The target was the nucleotidyl transferase AbiEii toxin of a Type IV TA system from Thermaceae.

Target sequence: MILLPDKITAALRVLLHTLDQGVEWAISGSLALALYGLPVVPKDIDLQTDRSGADALSRLLQAYQVYPPGLHLGVRLMRSYLAQYRIEGVVVEVMGDLEYQSVDGSWHRAPDFKLQRRTQEYLGISVPVISLEYLHEFYLQLQRPARVALIEAKLQDQQASGGGSNPQ

Starting minibinder sequence: MEYKGGLTEQTFADLKAYRKANNIDIDDLFNVVRAAISHEHGIGGEDLTDNELEDLTKDLFEELKAEIEAEEQ

This is the structural model for those sequences.
Amino acid sequence: MILLPDKITAALRVLLHTLDQGVEWAISGSLALALYGLPVVPKDIDLQTDRSGADALSRLLQAYQVYPPGLHLGVRLMRSYLAQYRIEGVVVEVMGDLEYQSVDGSWHRAPDFKLQRRTQEYLGISVPVISLEYLHEFYLQLQRPARVALIEAKLQDQQASGGGSNPQ
Amino acid sequence: MEYKGGLTEQTFADLKAYRKANNIDIDDLFNVVRAAISHEHGIGGEDLTDNELEDLTKDLFEELKAEIEAEEQ
Repeated sequence: MILLPDKITAALRVLLHTLDQGVEWAISGSLALALYGLPVVPKDIDLQTDRSGADALSRLLQAYQVYPPGLHLGVRLMRSYLAQYRIEGVVVEVMGDLEYQSVDGSWHRAPDFKLQRRTQEYLGISVPVISLEYLHEFYLQLQRPARVALIEAKLQDQQASGGGSNPQ
Repeated sequence: MEYKGGLTEQTFADLKAYRKANNIDIDDLFNVVRAAISHEHGIGGEDLTDNELEDLTKDLFEELKAEIEAEEQ
């Protein structure tokens, strides 16, 4: 069983209660890795969505807004329609329409997050989470080899388990 | 890519466009600059201490502010 910091759990409950209806999004970043049982301790919450989801989230999370909506931010290796909220003392970032920078400097869309949504259970709560395969590409694009190695080891363990019966 | 005070030139352009579109006072951009720096480092899984984040934010914010003031005269 994974144990998230209490404030991360509290913020996650607020998100799930507030975003219950009709908006498609998925947990990404270090929280997603922790929910898959990887040895990381999240300090914030990252969400992936598309532009329409980001707009809907901005309306639903208005009370927690840190700055006015409409920021479109490009950083070194990726860009997104970015919004930030503070919920239960936790920073929650929403990345709409994520793109990665290609070697030639052009931008291309990350894979469709809707096709990559999975469900993870945490203390009886169903949480929408981006897939490990997506997170693998995400951290490859961000040039994070330690996280890539953790994800690759986890994917190998899943393949070994899924490929045969448990002898116990 | 060489950062202008730790952010890309595209990020500075994005922040300037954001300010203009929302008619934001220059000093209100401080939190947005902090968010940009935190986003870059946090996504990568390397957290800055509060002091490091504040120091970087102040340096980059003053650079952005100087650029805006120079452009608006």

All structures and binding outcomes described here were computed rather than measured.

## Mutant 1: Asn22Tyr

Relative to the starting design, the first running best, Asn22Tyr was predicted to bind about the same and was not kept. In the binder's first helix, Asn22 had grazed target Pro68 and Pro69. Tyrosine rested on target Gly70, but the pose shifted, and gains elsewhere may have been offset by lost hydrogen bonds from binder Thr11 and Tyr18.

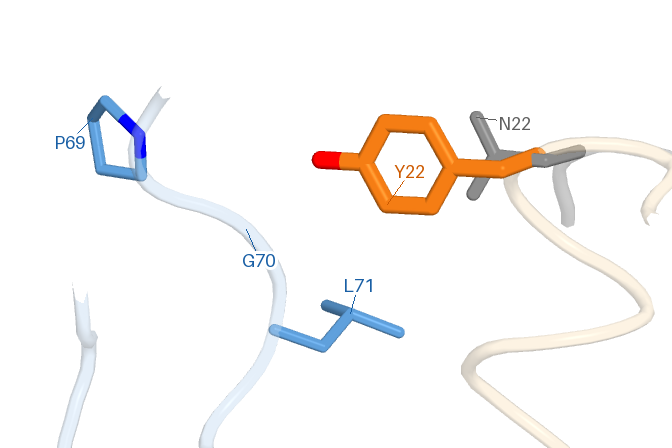
Asn22Tyr, with the old side chain gray, the new one orange, and target Pro69, Gly70 and Leu71 blue. In every panel, a dashed line is a polar contact in that particular model; the text goes by what most predictions agree on, which may be fewer bonds.

## Mutant 2: Thr11Glu

Benchmarked against the running best, Thr11Glu ranked lower for predicted binding. This first-helix threonine had touched target Leu73 and hydrogen-bonded to the target backbone at Gly74. The mutant could not be placed reliably, but a longer, charged side chain may fit poorly so near that backbone.

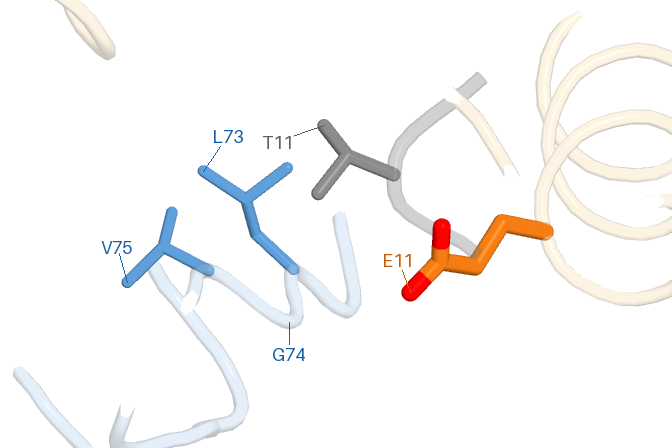
Thr11Glu beside target Leu73, Gly74 and Val75, overlaid on the earlier pose.

## Mutant 3: Thr11Ser, Tyr18Phe, Gly44Ala

Modelling placed the combination of Thr11Ser, Tyr18Phe and Gly44Ala far below the running best. The original residues had hydrogen-bonded to target Gly74, Pro68 and Arg144, respectively. No dependable pose emerged, and the three effects could not be separated.

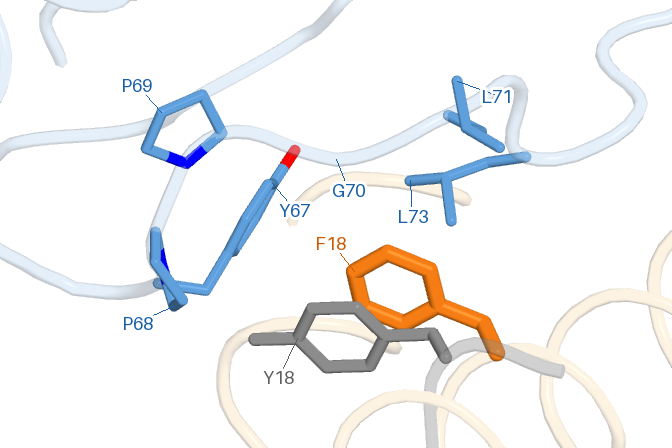
Tyr18Phe beside target Tyr67 through Leu71.

## Mutant 4: Tyr3Phe, Val32Ala, His39Phe

The Tyr3Phe, Val32Ala and His39Phe mutant was predicted to perform worse than the running best. Binder Tyr3 had only brushed target Arg76. In the binder's second helix, Val32 had met target Tyr67 and Leu71, and His39 had hydrogen-bonded to target Glu93. Reduced packing or loss of that bond could have mattered, though the new pose was uncertain.

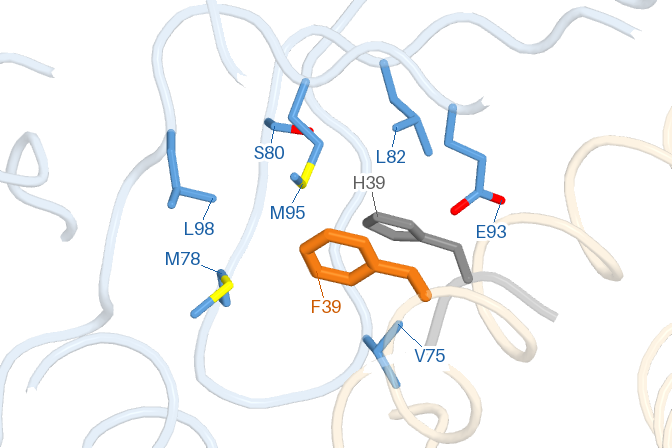
His39Phe among target Met78, Leu82, Glu93 and Met95.

## Mutant 5: Asn22Glu

According to the prediction, Asn22Glu bound the target worse than the running best. Asparagine's faint contacts with target Pro68 and Pro69 did not explain the decline, and the mutant gave no trustworthy pose.

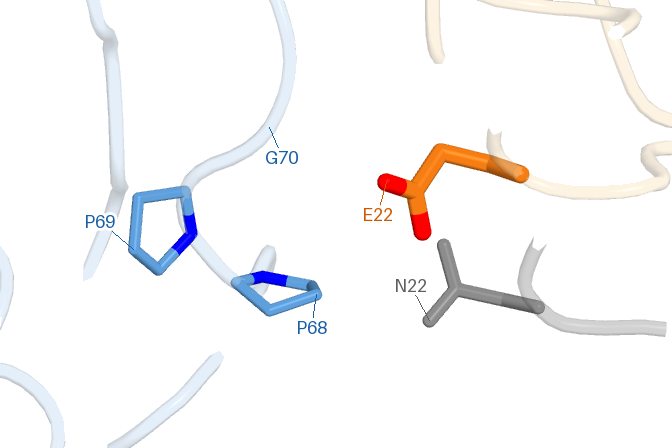
Asn22Glu near target Pro68, Pro69 and Gly70.

## Mutant 6: His39Met

Relative to the running best, His39Met was expected to bind worse. Histidine had nestled among target Met78, Leu82 and Met95 while hydrogen-bonding to target Glu93. The mutant's placement was unresolved, but this mixed surface may prefer a polar ring to a flexible, nonpolar chain.

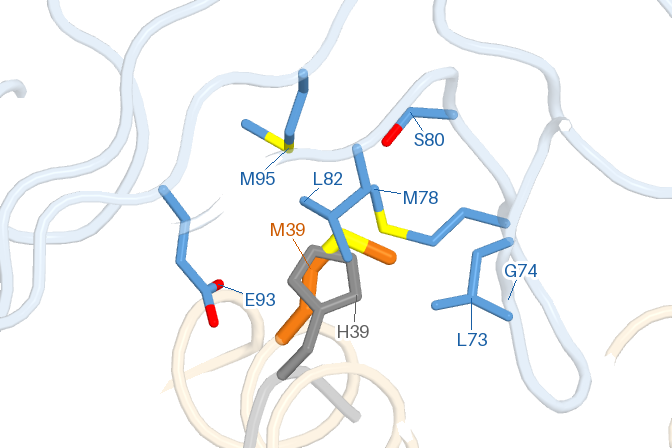
His39Met among target Met78, Leu82, Glu93 and Met95.

## Mutant 7: Asp14Gln

Compared with the running best, Asp14Gln ranked lower for computed binding. From the first helix, aspartate had contacted target His72 and hydrogen-bonded to the backbone of target Gly74. Removing its negative charge may have hurt, although no reliable pose showed how.

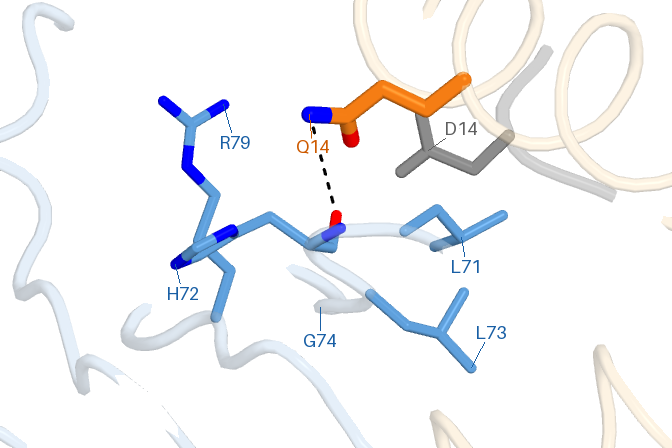
Asp14Gln near target His72, Gly74 and Arg79.

## Mutant 8: Tyr3Arg, Thr11Ser, Tyr18Phe

The calculation put Tyr3Arg, Thr11Ser and Tyr18Phe together below the running best. They added charge to a binder strand near target Arg76, removed a methyl group near target Leu73, and deleted the hydroxyl suited to bonding with target Pro68. Any of these could have contributed, and the pose remained unsettled.

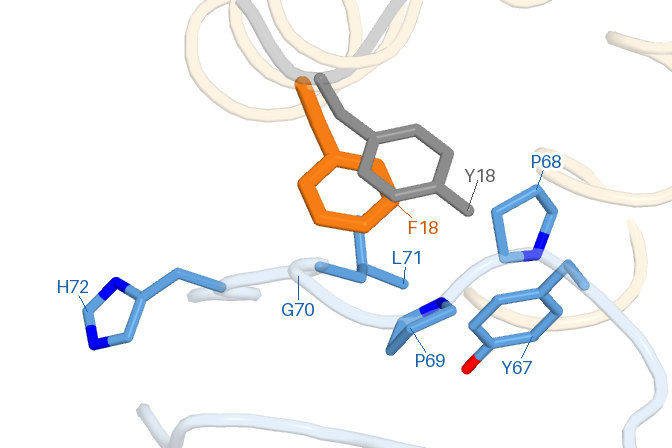
Tyr18Phe beside target Tyr67 through His72, overlaid on the earlier pose.

## Mutant 9: Asp14Glu

Against the target, Asp14Glu was predicted to perform far better than the running best. Glutamate kept the contact with target His72 and exchanged the hydrogen bond to target Gly74 for a salt bridge with target Arg79. Its extra methylene may have made that arginine easier to reach in this pose. Binder Asn22 also gained a hydrogen bond to the backbone of target Pro69, while some second-helix packing was lost. This mutant became the running best.

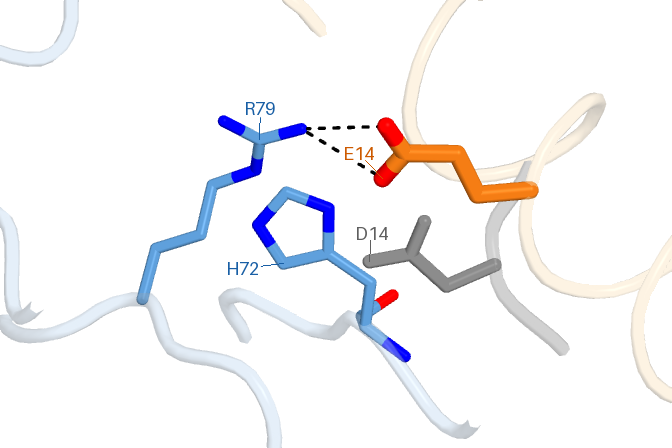
Asp14Glu with target His72 and Arg79.

## Mutant 10: Tyr18Phe

In the prediction, Tyr18Phe alone bound far worse than the running best. This first-helix tyrosine had lain along target Pro68 through Leu71, hydrogen-bonding to the Pro68 backbone. The mutant could not be positioned with confidence, but since phenylalanine lacks only the hydroxyl, that bond was probably an important anchor.

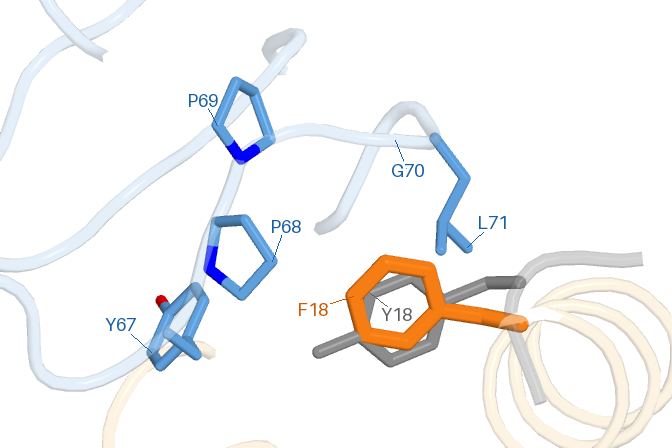
Tyr18Phe alongside target Pro68, Pro69, Gly70 and Leu71.

## Mutant 11: Glu14Asp, Val32Ile, Gly44Ala

Relative to the running best, Glu14Asp with Val32Ile and Gly44Ala was predicted to bind far worse. Aspartate retained the salt bridge to target Arg79, isoleucine met target Leu73 instead of Tyr67, and alanine touched target Leu142 and Arg144. Binder Leu15 and Asn22 lost contacts, suggesting a less well seated first helix, but no single substitution could be blamed.

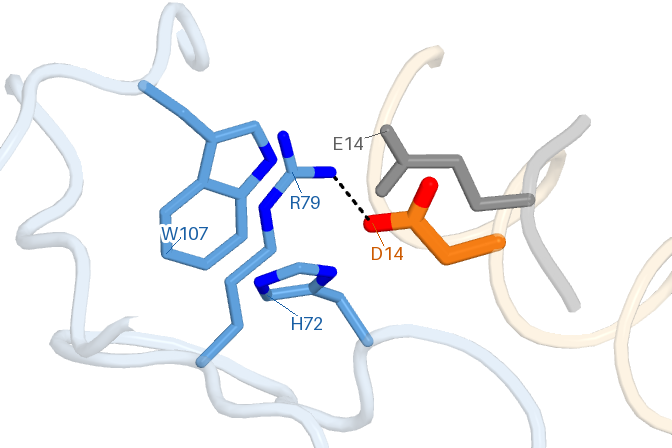
Glu14Asp with target His72, Arg79 and Trp107.

## Mutant 12: Gly6Ala

Benchmarked against the running best, Gly6Ala ranked far lower for predicted binding. This strand glycine had made no steady target contact, and alanine merely skimmed target Val75, leaving the drop unexplained locally. The effect may have been indirect: among other changes, binder Tyr3 lost its contact with target Val75, and binder Glu46 its salt bridge with target Arg144.

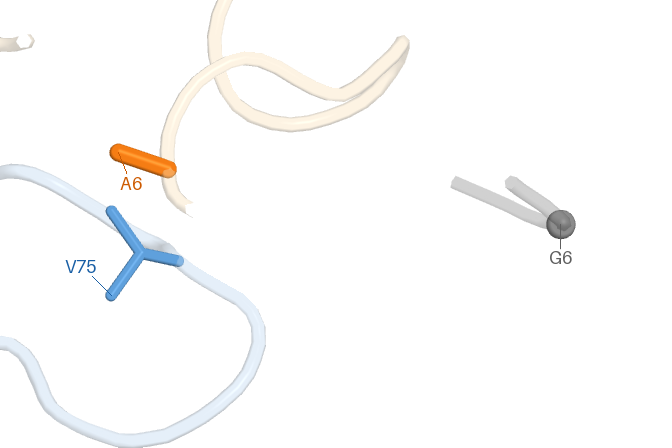
Gly6Ala near target Val75.

## Mutant 13: Glu14Ser

Modelling placed Glu14Ser far below the running best. Serine hydrogen-bonded to the backbone of target His72, but the salt bridge to target Arg79 disappeared and the binder moved. Together with the glutamine result, this suggested that binder position 14 favored an acid.

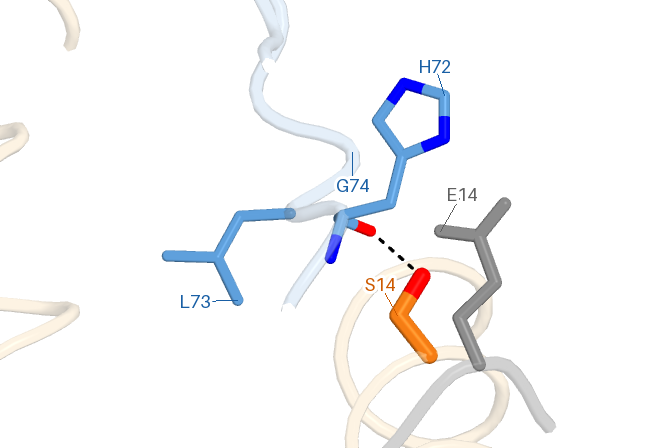
Glu14Ser beside target His72, Leu73 and Gly74.

## Mutant 14: Val32Trp

Against the target, Val32Trp was expected to perform far worse than the running best. Valine had sat against target Tyr67. The much larger indole may have crowded this spot, though there was no credible pose to confirm it.

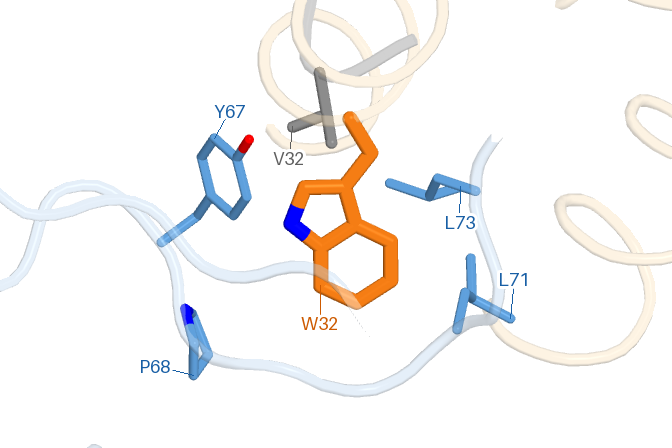
Val32Trp near target Tyr67, Pro68, Leu71 and Leu73.

## Mutant 15: Gly44Arg

According to the prediction, Gly44Arg bound worse than the running best. At the end of the second helix, glycine had lightly touched target Tyr139, Arg144 and Arg147. Arginine only grazed target Arg144, the pose shifted, and binder Glu14 lost its salt bridge. A long, positive side chain may be unwelcome beside these target arginines.

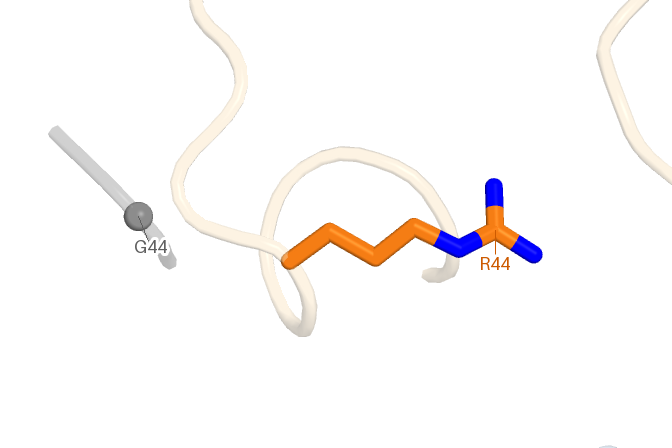
Gly44Arg, with no target residue close enough to be drawn.

## Mutant 16: Val32Lys

Relative to the running best, Val32Lys was predicted to bind far worse. Lysine traded packing against target Tyr67 for a hydrogen bond to the backbone of target Pro68. In the shifted pose, binder Tyr18 lost its own bond to that residue, so the new interaction may have displaced a more valuable one.

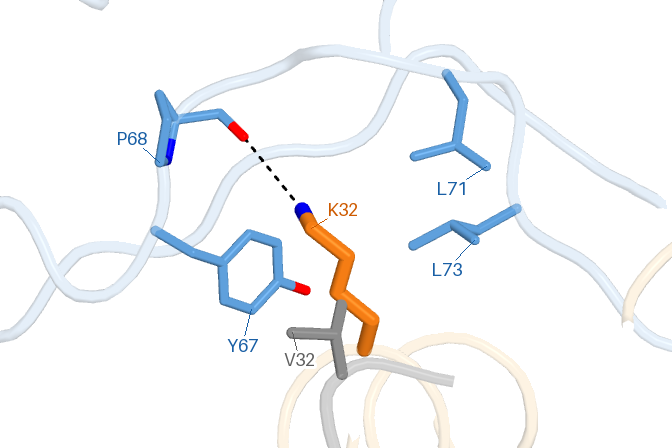
Val32Lys near target Tyr67, Pro68, Leu71 and Leu73.

## Mutant 17: Gly44Ala

Compared with the running best, Gly44Ala alone ranked higher for predicted binding and was carried forward. Alanine settled against target Arg76 as the pose shifted. Binder Thr11 gained contact with target Leu73, and binder Asn31 hydrogen-bonded to the backbone of target Val66. These gains apparently outweighed the loss of the binder's Glu14 salt bridge and Tyr3 contacts. The same substitution had appeared in two losing combinations, showing how little a group can reveal about one member.

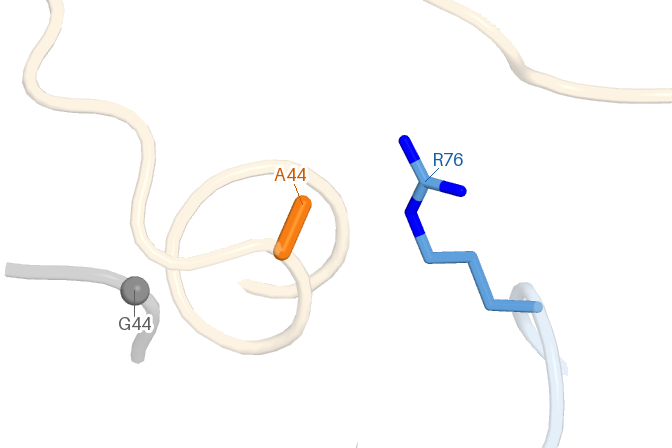
Gly44Ala beside target Arg76.

## Mutant 18: Glu14Asp, Glu46Asp, Lys58Glu

The calculation put Glu14Asp, Glu46Asp and Lys58Glu together above the running best, and all were kept. Like the glutamate it replaced, Asp14 touched target Leu73 and hydrogen-bonded to the backbone of target Gly74, so extra reach may no longer have mattered. Binder positions 46, in a loop, and 58, in the third helix, had no steady target contact before or after. The backbone of binder Ile43 gained a hydrogen bond to target Arg144, while binder Asn31 and Glu40 lost contacts. These changes did not clearly explain the improvement or single out a substitution.

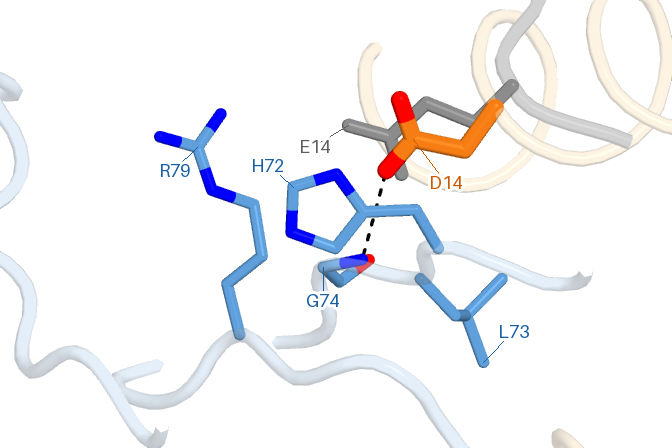
Glu14Asp near target His72, Leu73, Gly74 and Arg79.

## What the predictions favored

Mutant 18 was the best design overall, with predicted binding far better than the start. Because position 14 had returned to aspartate, its net substitutions were Gly44Ala, Glu46Asp and Lys58Glu.

Final sequence: MEYKGGLTEQTFADLKAYRKANNIDIDDLFNVVRAAISHEHGIAGDDLTDNELEDLTEDLFEELKAEIEAEEQ

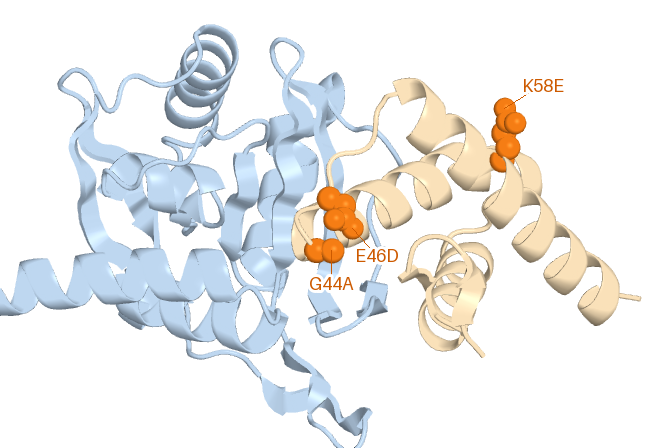
The final complex, with the target pale blue, the binder pale orange, and side chains that differ from the start as orange spheres.

The final interface was modelled with confidence. On the binder's first helix, the predictions favored side chains that could hydrogen-bond to the target backbone: Tyr18 to target Pro68, and Thr11 and an acid at position 14 to target Gly74. The preferred length of that acid seemed to depend on the pose.

On the second helix, they favored compact, nonpolar Val32 against target Tyr67 and Leu71, the polar ring of His39 beside target Glu93, and a small alanine at position 44. Binder Ile43 lay against target Met78 and Leu142, and binder Asp47 formed a salt bridge with target Lys43, though neither position was varied.

The predictions argued against removing the binder's Tyr18 hydroxyl, neutralizing position 14, placing glutamate at 11 or 22, replacing Gly6 or His39, and introducing bulky or positive side chains at 32 or 44.